# Substitution by substitution: a minibinder for nuclear transport factor 2

The target was nuclear transport factor 2 from Dikarya.

Target sequence: MSLDFNTLAQNFTQFYYNQFDTDRSQLGNLYRNESMLTFETSQLQGAKDIVEKLVSLPFQKVQHRITTLDAQPASPNGDVLVMITGDLLIDEEQNPQRFSQVFHLIPDGNSYYVFNDIFRLNYSA

Starting minibinder: NRERIRRHRATIEKLHRQLEAEAGRGNAERQIKLLEEIVKQNKEILKLEDNPERIDLASQHKYRVKFELAEVERLYKKARAAAAQ

Predicted starting complex, target first:
Amino acid sequence: MSLDFNTLAQNFTQFYYNQFDTDRSQLGNLYRNESMLTFETSQLQGAKDIVEKLVSLPFQKVQHRITTLDAQPASPNGDVLVMITGDLLIDEEQNPQRFSQVFHLIPDGNSYYVFNDIFRLNYSA
Amino acid sequence: NRERIRRHRATIEKLHRQLEAEAGRGNAERQIKLLEEIVKQNKEILKLEDNPERIDLASQHKYRVKFELAEVERLYKKARAAAAQ
Repeated sequence: MSLDFNTLAQNFTQFYYNQFDTDRSQLGNLYRNESMLTFETSQLQGAKDIVEKLVSLPFQKVQHRITTLDAQPASPNGDVLVMITGDLLIDEEQNPQRFSQVFHLIPDGNSYYVFNDIFRLNYSA
Repeated sequence: NRERIRRHRATIEKLHRQLEAEAGRGNAERQIKLLEEIVKQNKEILKLEDNPERIDLASQHKYRVKFELAEVERLYKKARAAAAQ
């Protein structure tokens, strides 16, 4: 396969987190009206509601640091599942927050959009 | 302690199910009351985890609660906007 879904997933995820960490209000073009976000226990559908949720998150500064990234085809149609684990560095906090995130990416021209997005902070009980 | 936190989280889960049902009915006054109770439960969790010797655990619960309270505020604004129509 000439398409390397691992490289594509890594490039998309770096772009997504760079944009998120710079100005998450600009992420709307990466979602569609049919896109769904599960953020912790909240489920939202549509680019407008998803971006509103992300903007509402209670921090000024954030940095995503990827620890692991796994990717595989989500279906025969060229879409890709991406699973990320990593750290959020929030504001001036000394302790990073562990997170997991799943993207379901659908081809859109020479790029991808997010059809499904699942985000979870990783807790100890 | 951990058992008290588990009970608060079980209550929060129940309140979210009730909130989803009331959102389907469009009952803004009931939604606001449920959101206020969710806030109360989350504040109790923070009191139980205020232990300096467990700073890493307290940090995890702090952001879990902060994310929940931000979501509650978002839902509260939507419920008030719907009631004003």

All structures and outcomes below were predicted by computation, and none was measured.

## Trial 1: I55G

Ile55 sat in the binder's third helix, with unknown contacts because the starting design could not be placed reliably on the target. The prediction for I55G was enhanced binding, and the variant became the working design.

Gly55 only grazed target Asn95. Removing a branched side chain may have let the helix settle against the target, but so faint a contact does not explain the gain.

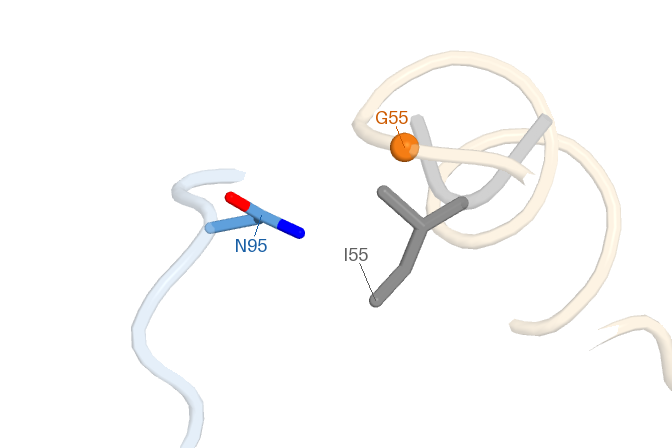
I55G beside target Asn95, with the old side chain in gray, the new residue in orange and the target in blue. Here and below, any dashes link polar atoms that lie close in one sampled model; the description keeps to bonds found in a majority of the models.

## Trial 2: D56E, Y63F and F67L

Along the same helix, binder Asp56 rested against target Asn95, and binder Tyr63 against target Ile90, Glu93 and Gln97. Binder Phe67 met target Phe39, Pro58, Phe59 and Leu121. Judged against the working design, the substitutions conferred improved predicted binding, and all were carried forward.

Glu56 formed a salt bridge with target Arg98. Phe63 nestled among target Phe59, Ile90, Gln97 and Leu121, while Leu67 retained target Phe39, Pro58 and Leu121. Binder Glu71 stopped packing against target Ser42. The longer acid may have reached its partner more easily, and a ring without a hydroxyl may have suited the largely hydrophobic patch, but no substitution can be credited alone.

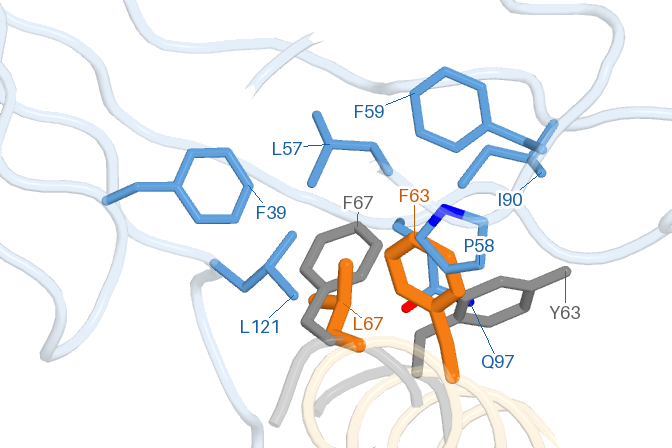
F67L and Y63F with target Phe39, Leu57, Pro58, Phe59, Ile90, Gln97 and Leu121.

## Trial 3: R74A

Binder Arg74, farther along helix 3, lay against target Glu52 and Ser56, forming a salt bridge with Glu52 while close to the like charge of target Lys53. Between R74A and the working design, the predicted advantage went to the working design.

Ala74 made no lasting target contact. Arginine's salt bridge and packing apparently outweighed any repulsion from the lysine.

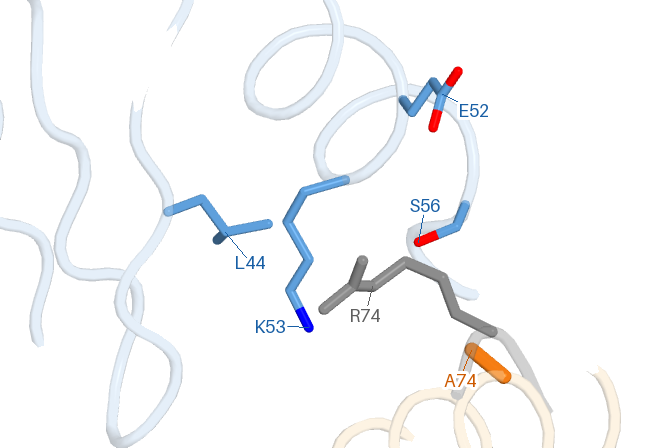
R74A with target Leu44, Glu52, Lys53 and Ser56.

## Trial 4: I5V

Ile5, in the binder's first helix, had no persistent contact with the target. For I5V, the computed call was essentially unchanged binding, and the substitution was not kept.

Val5 made no stable contact either, so trimming a methyl group here probably mattered little to the interface.

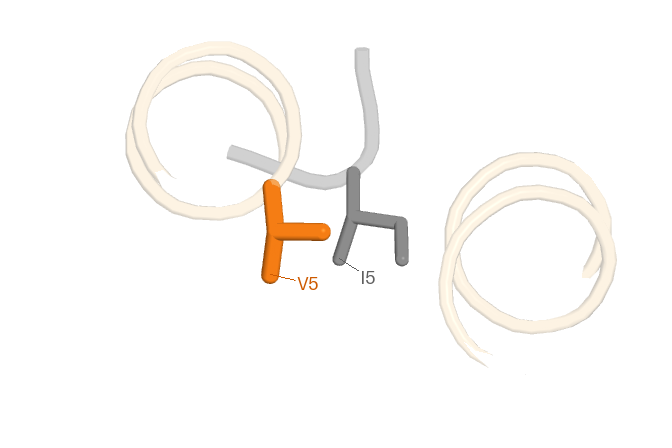
I5V, with no target residue near enough to draw.

## Trial 5: R54N

Binder Arg54, early in helix 3, made a backbone hydrogen bond to target Asn95. Compared with the working design, R54N conferred no appreciable change in predicted binding, and arginine stayed.

Asn54 had no regular partner on the target, which suggests that the hydrogen bond contributed little.

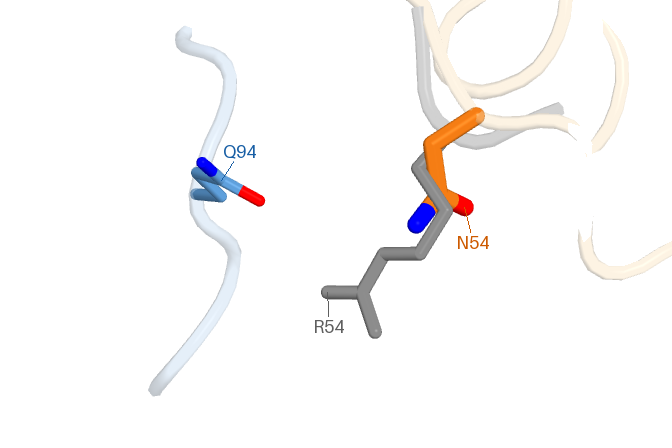
R54N near target Gln94.

## Trial 6: S59A and E71D

In helix 3, binder Ser59 touched target Asn95 and hydrogen-bonded to target Gln97. Binder Glu71 made a hydrogen bond to target Ser42 and a salt bridge with target Lys53. In modelled binding, the working design beat this variant.

Ala59 still touched target Asn95, now joined by binder Glu56, but lost the hydrogen bond. Asp71 preserved glutamate's interactions. The missing serine hydroxyl is a plausible cause, although the shorter acid could also have had a cost.

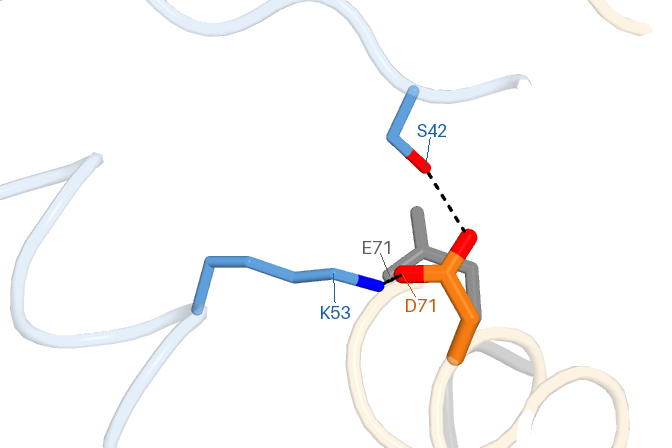
E71D with target Ser42 and Lys53.

## Trial 7: Q60H, K66W and R74H

Binder Gln60, also in helix 3, leaned on target Tyr123 and hydrogen-bonded to target Ser124, including its backbone. Binder Lys66 brushed target Pro58 and Glu93, and binder Arg74 paired with target Glu52. The prediction for the three substitutions was greatly reduced binding, and they were dropped.

The variant had no dependable placement on the target. Histidine is shorter than arginine and mostly neutral, so losing the salt bridge at binder position 74 may have contributed, but the effects cannot be separated.

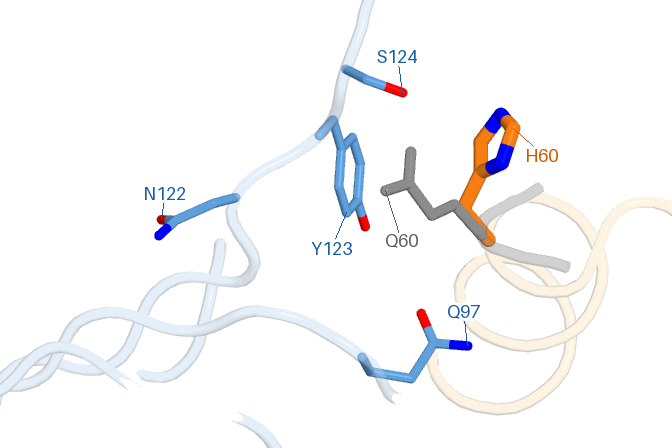
Q60H, overlaid on the earlier design's pose, with target Gln97, Asn122, Tyr123 and Ser124.

## Trial 8: R17K and R74W

Binder Arg17, in helix 1, had no lasting target contact, whereas binder Arg74 engaged target Glu52 and Ser56. Relative to the working design, the pair conferred diminished predicted binding and was set aside.

Lys17 remained uninvolved. Trp74 lay against target Leu44, leaving arginine's partners behind. The new hydrophobic contact seemingly could not replace the charge pairing, in keeping with R74A.

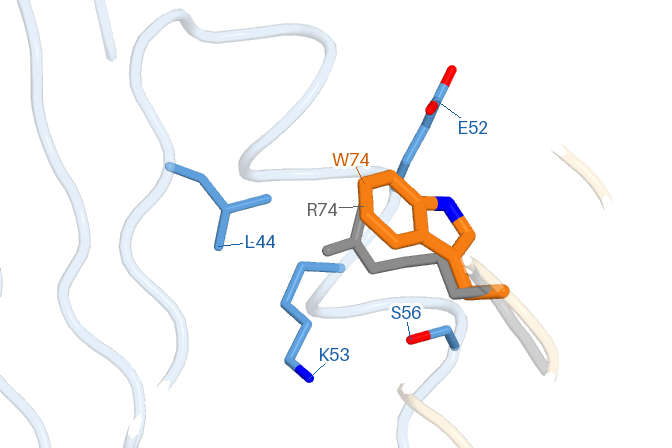
R74W with target Leu44, Glu52, Lys53 and Ser56.

## Trial 9: E56D, R64K and R74K

Binder Glu56 and Arg74 formed salt bridges with target Arg98 and Glu52, respectively. Between them on helix 3, binder Arg64 rested on target Tyr123. The computed comparison favored the working design by a wide margin.

Although every charge was preserved, the variant could not be positioned with confidence. Reach and shape may therefore have mattered: aspartate is shorter than glutamate, and lysine lacks arginine's flat, hydrogen-bonding guanidinium group. Which substitution cost most was unresolved.

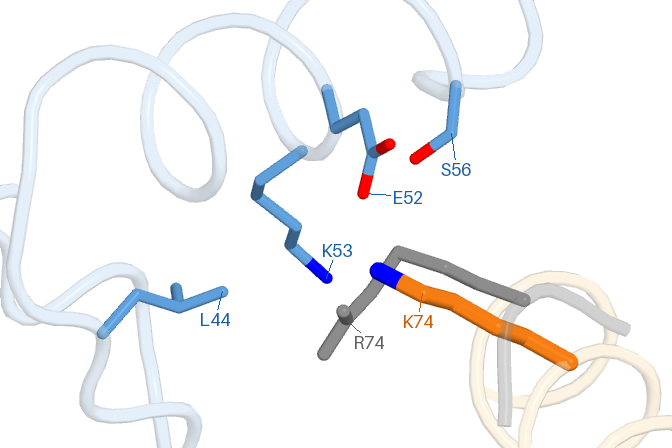
R74K with target Leu44, Glu52, Lys53 and Ser56.

## Trial 10: Q60L and K62L

Binder Gln60 contacted target Tyr123 and hydrogen-bonded to target Ser124, while nearby binder Lys62 had no consistent target partner. The predicted call was greatly enhanced binding, and both substitutions entered the working design.

Leu60 gave up the hydrogen bonds and settled against target Leu121 and Tyr123, while Leu62 stayed out of contact. Binder Leu57 now reached target Tyr123, and binder Ser59 added a backbone hydrogen bond to target Gln97. Binder Arg64 left target Tyr123 and hydrogen-bonded to the backbone of target Leu121, a residue binder Leu67 no longer touched. Leucine at position 60 probably suited these hydrophobic neighbors better than a polar amide, though Leu62 could have helped indirectly.

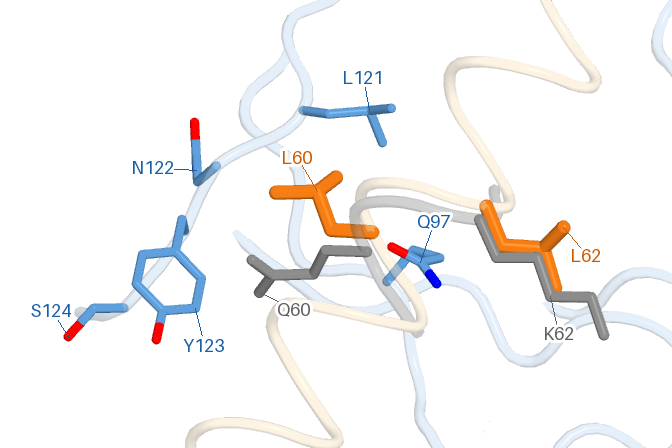
Q60L and K62L with target Gln97, Leu121, Asn122, Tyr123 and Ser124.

## Trial 11: S59Q and E71Y

Binder Ser59 touched target Asn95 and hydrogen-bonded to target Gln97, and binder Glu71 paired with target Lys53. Judged against the working design, these substitutions conferred sharply diminished predicted binding and were discarded.

Gln59 merely skimmed target Asn95, and Tyr71 lay across target Leu44, Lys53 and Ser56 without a salt bridge. Binder Arg64 and Leu67 gained packing, but binder Lys66 left target Pro58, and binder Glu56 and Lys78 lost their bridges to target Arg98 and Asp49. The bulkier side chains may have shifted the helix away from its polar partners.

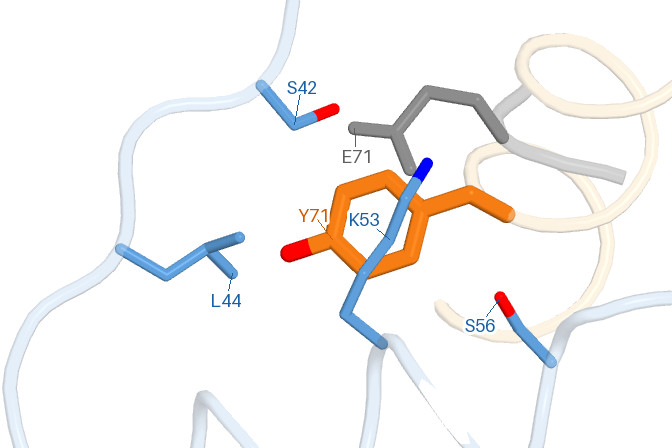
E71Y with target Ser42, Leu44, Lys53 and Ser56.

## Trial 12: L60Q

Binder Leu60 sat against target Leu121 and Tyr123, and L60Q restored glutamine while leaving binder Leu62 in place. The advantage in predicted binding lay with the working design.

Gln60 made only glancing contact with target Gln97, Tyr123 and Ser124, and the contacts gained by binder Leu57, Ser59 and Arg64 in trial 10 disappeared. This isolated a contribution from Leu60, which appeared to help seat its neighbors as well.

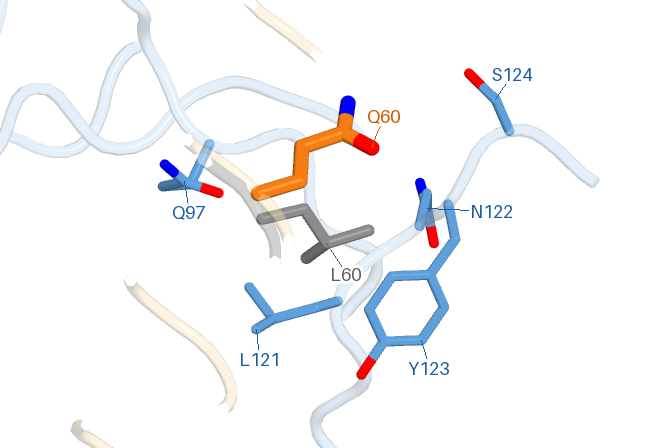
L60Q with target Gln97, Leu121, Asn122, Tyr123 and Ser124.

## Trial 13: L67K

Binder Leu67 was tucked against target Phe39 and Pro58. For L67K, the prediction was much weaker binding, so leucine stayed.

No reliable arrangement of the complex emerged. Burying a charge against these nonpolar residues would probably cost lysine its surrounding water with little in return.

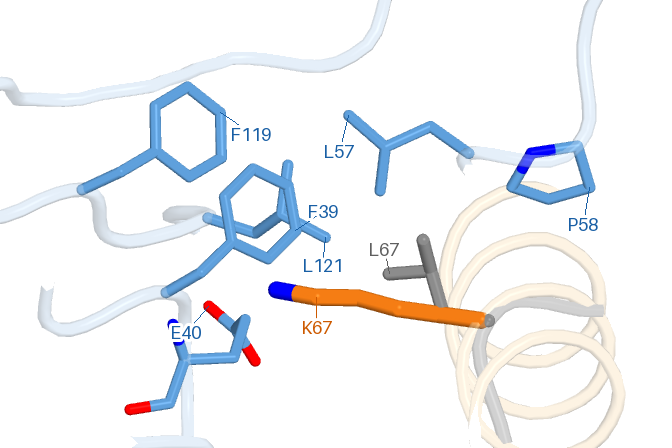
L67K, overlaid on the earlier design's pose, with target Phe39, Glu40, Leu57, Pro58, Phe119 and Leu121.

## Trial 14: L46N and R64I

Binder Leu46, in helix 2, lightly touched target Asn95. Binder Arg64 formed a salt bridge with target Glu40, lay against target Leu121 and hydrogen-bonded to its backbone. Against the working design, the substitutions conferred diminished modelled binding and were not adopted.

Asn46 had no stable contact, and Ile64 scarcely reached target Leu121. Binder Glu56 lost its bridge to target Arg98, and binder Leu57 left target Tyr123. Losing arginine's polar interactions is the likelier cause, though asparagine could also have unsettled helix 2.

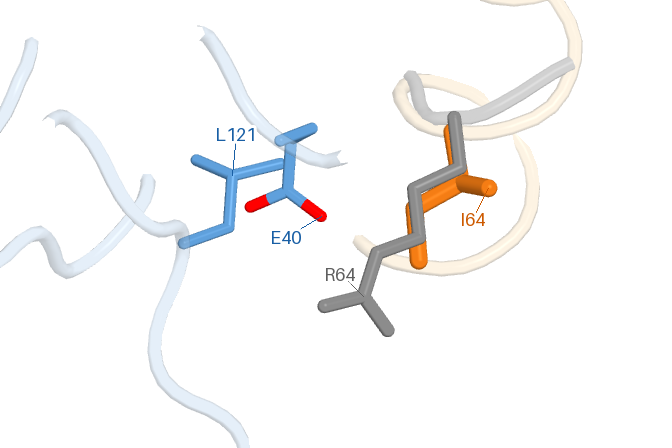
R64I with target Glu40 and Leu121.

## Trial 15: E56W and E71W

Binder Glu56 paired with target Arg98 and touched target Tyr123, while binder Glu71 paired with target Lys53. Between this variant and the working design, the working design held a large predicted advantage.

Trp56 spread over target Arg98, Tyr123 and Ser124, and Trp71 over target Leu44, Glu52, Lys53 and Ser56. The glutamates' salt bridges vanished, as did binder Lys78's bridge to target Asp49 and binder Lys66's contact with target Pro58. Aromatic bulk was apparently a poor exchange for complementary charge, though neither substitution was tried alone.

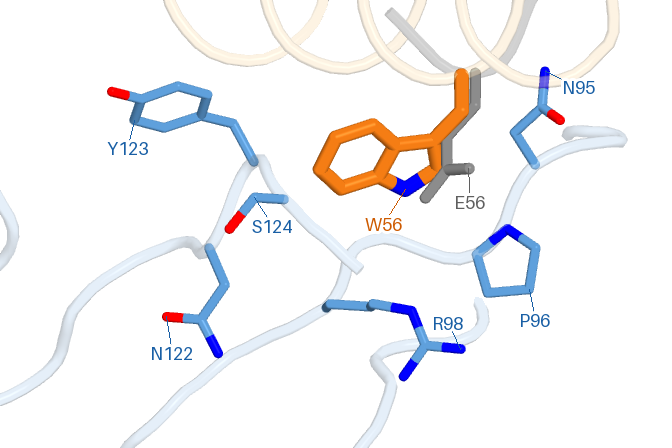
E56W with target Asn95, Pro96, Arg98, Asn122, Tyr123 and Ser124.

## Trial 16: R64F

Binder Arg64 engaged the charge of target Glu40 and the backbone of target Leu121. The computed call for R64F was greatly reduced binding, and arginine was retained.

The variant found no convincing position on the target. Phenylalanine's side chain can supply neither the salt bridge nor the hydrogen bond, which likely explains the loss and agrees with the isoleucine variant.

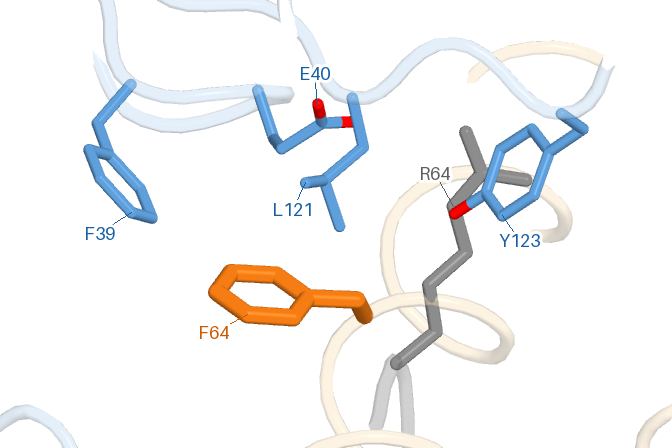
R64F with target Phe39, Glu40, Leu121 and Tyr123.

## What this target wants from a binder

The best design came from trial 10 and carried I55G, D56E, Q60L, K62L, Y63F and F67L. Its predicted binding was far better than the starting design's, and its interface was modelled with confidence.

Final sequence: NRERIRRHRATIEKLHRQLEAEAGRGNAERQIKLLEEIVKQNKEILKLEDNPERGELASLHLFRVKLELAEVERLYKKARAAAAQ

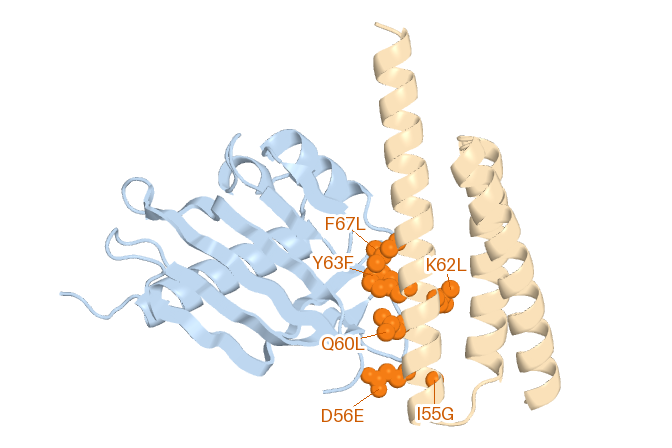
The final complex, with the target in pale blue, the binder in pale orange and side chains that differ from the start as orange spheres.

The predictions favored an interface carried by helix 3, with a hydrophobic center. Binder Leu60 covered target Leu121 and Tyr123, binder Phe63 met target Phe59, Ile90 and Leu121, and binder Leu67 lay against target Phe39 and Pro58. Glycine was preferred to isoleucine at binder position 55, for reasons the contacts left unclear.

Around that center, they favored matched polar side chains. Binder Arg64 and Arg74 paired with target Glu40 and Glu52, and single substitutions supported both arginines. Binder Glu56 and Glu71 paired with target Arg98 and Lys53, and the binder's small Ser59 hydrogen-bonded to target Gln97, although these were changed only in combination. Binder Lys66 added a bridge to target Glu93, and binder Lys78 to target Asp49 and Glu52.

The predictions argued against putting polar or charged residues in the hydrophobic center, trading salt bridges for aromatic bulk, and assuming that side chains of the same charge are interchangeable.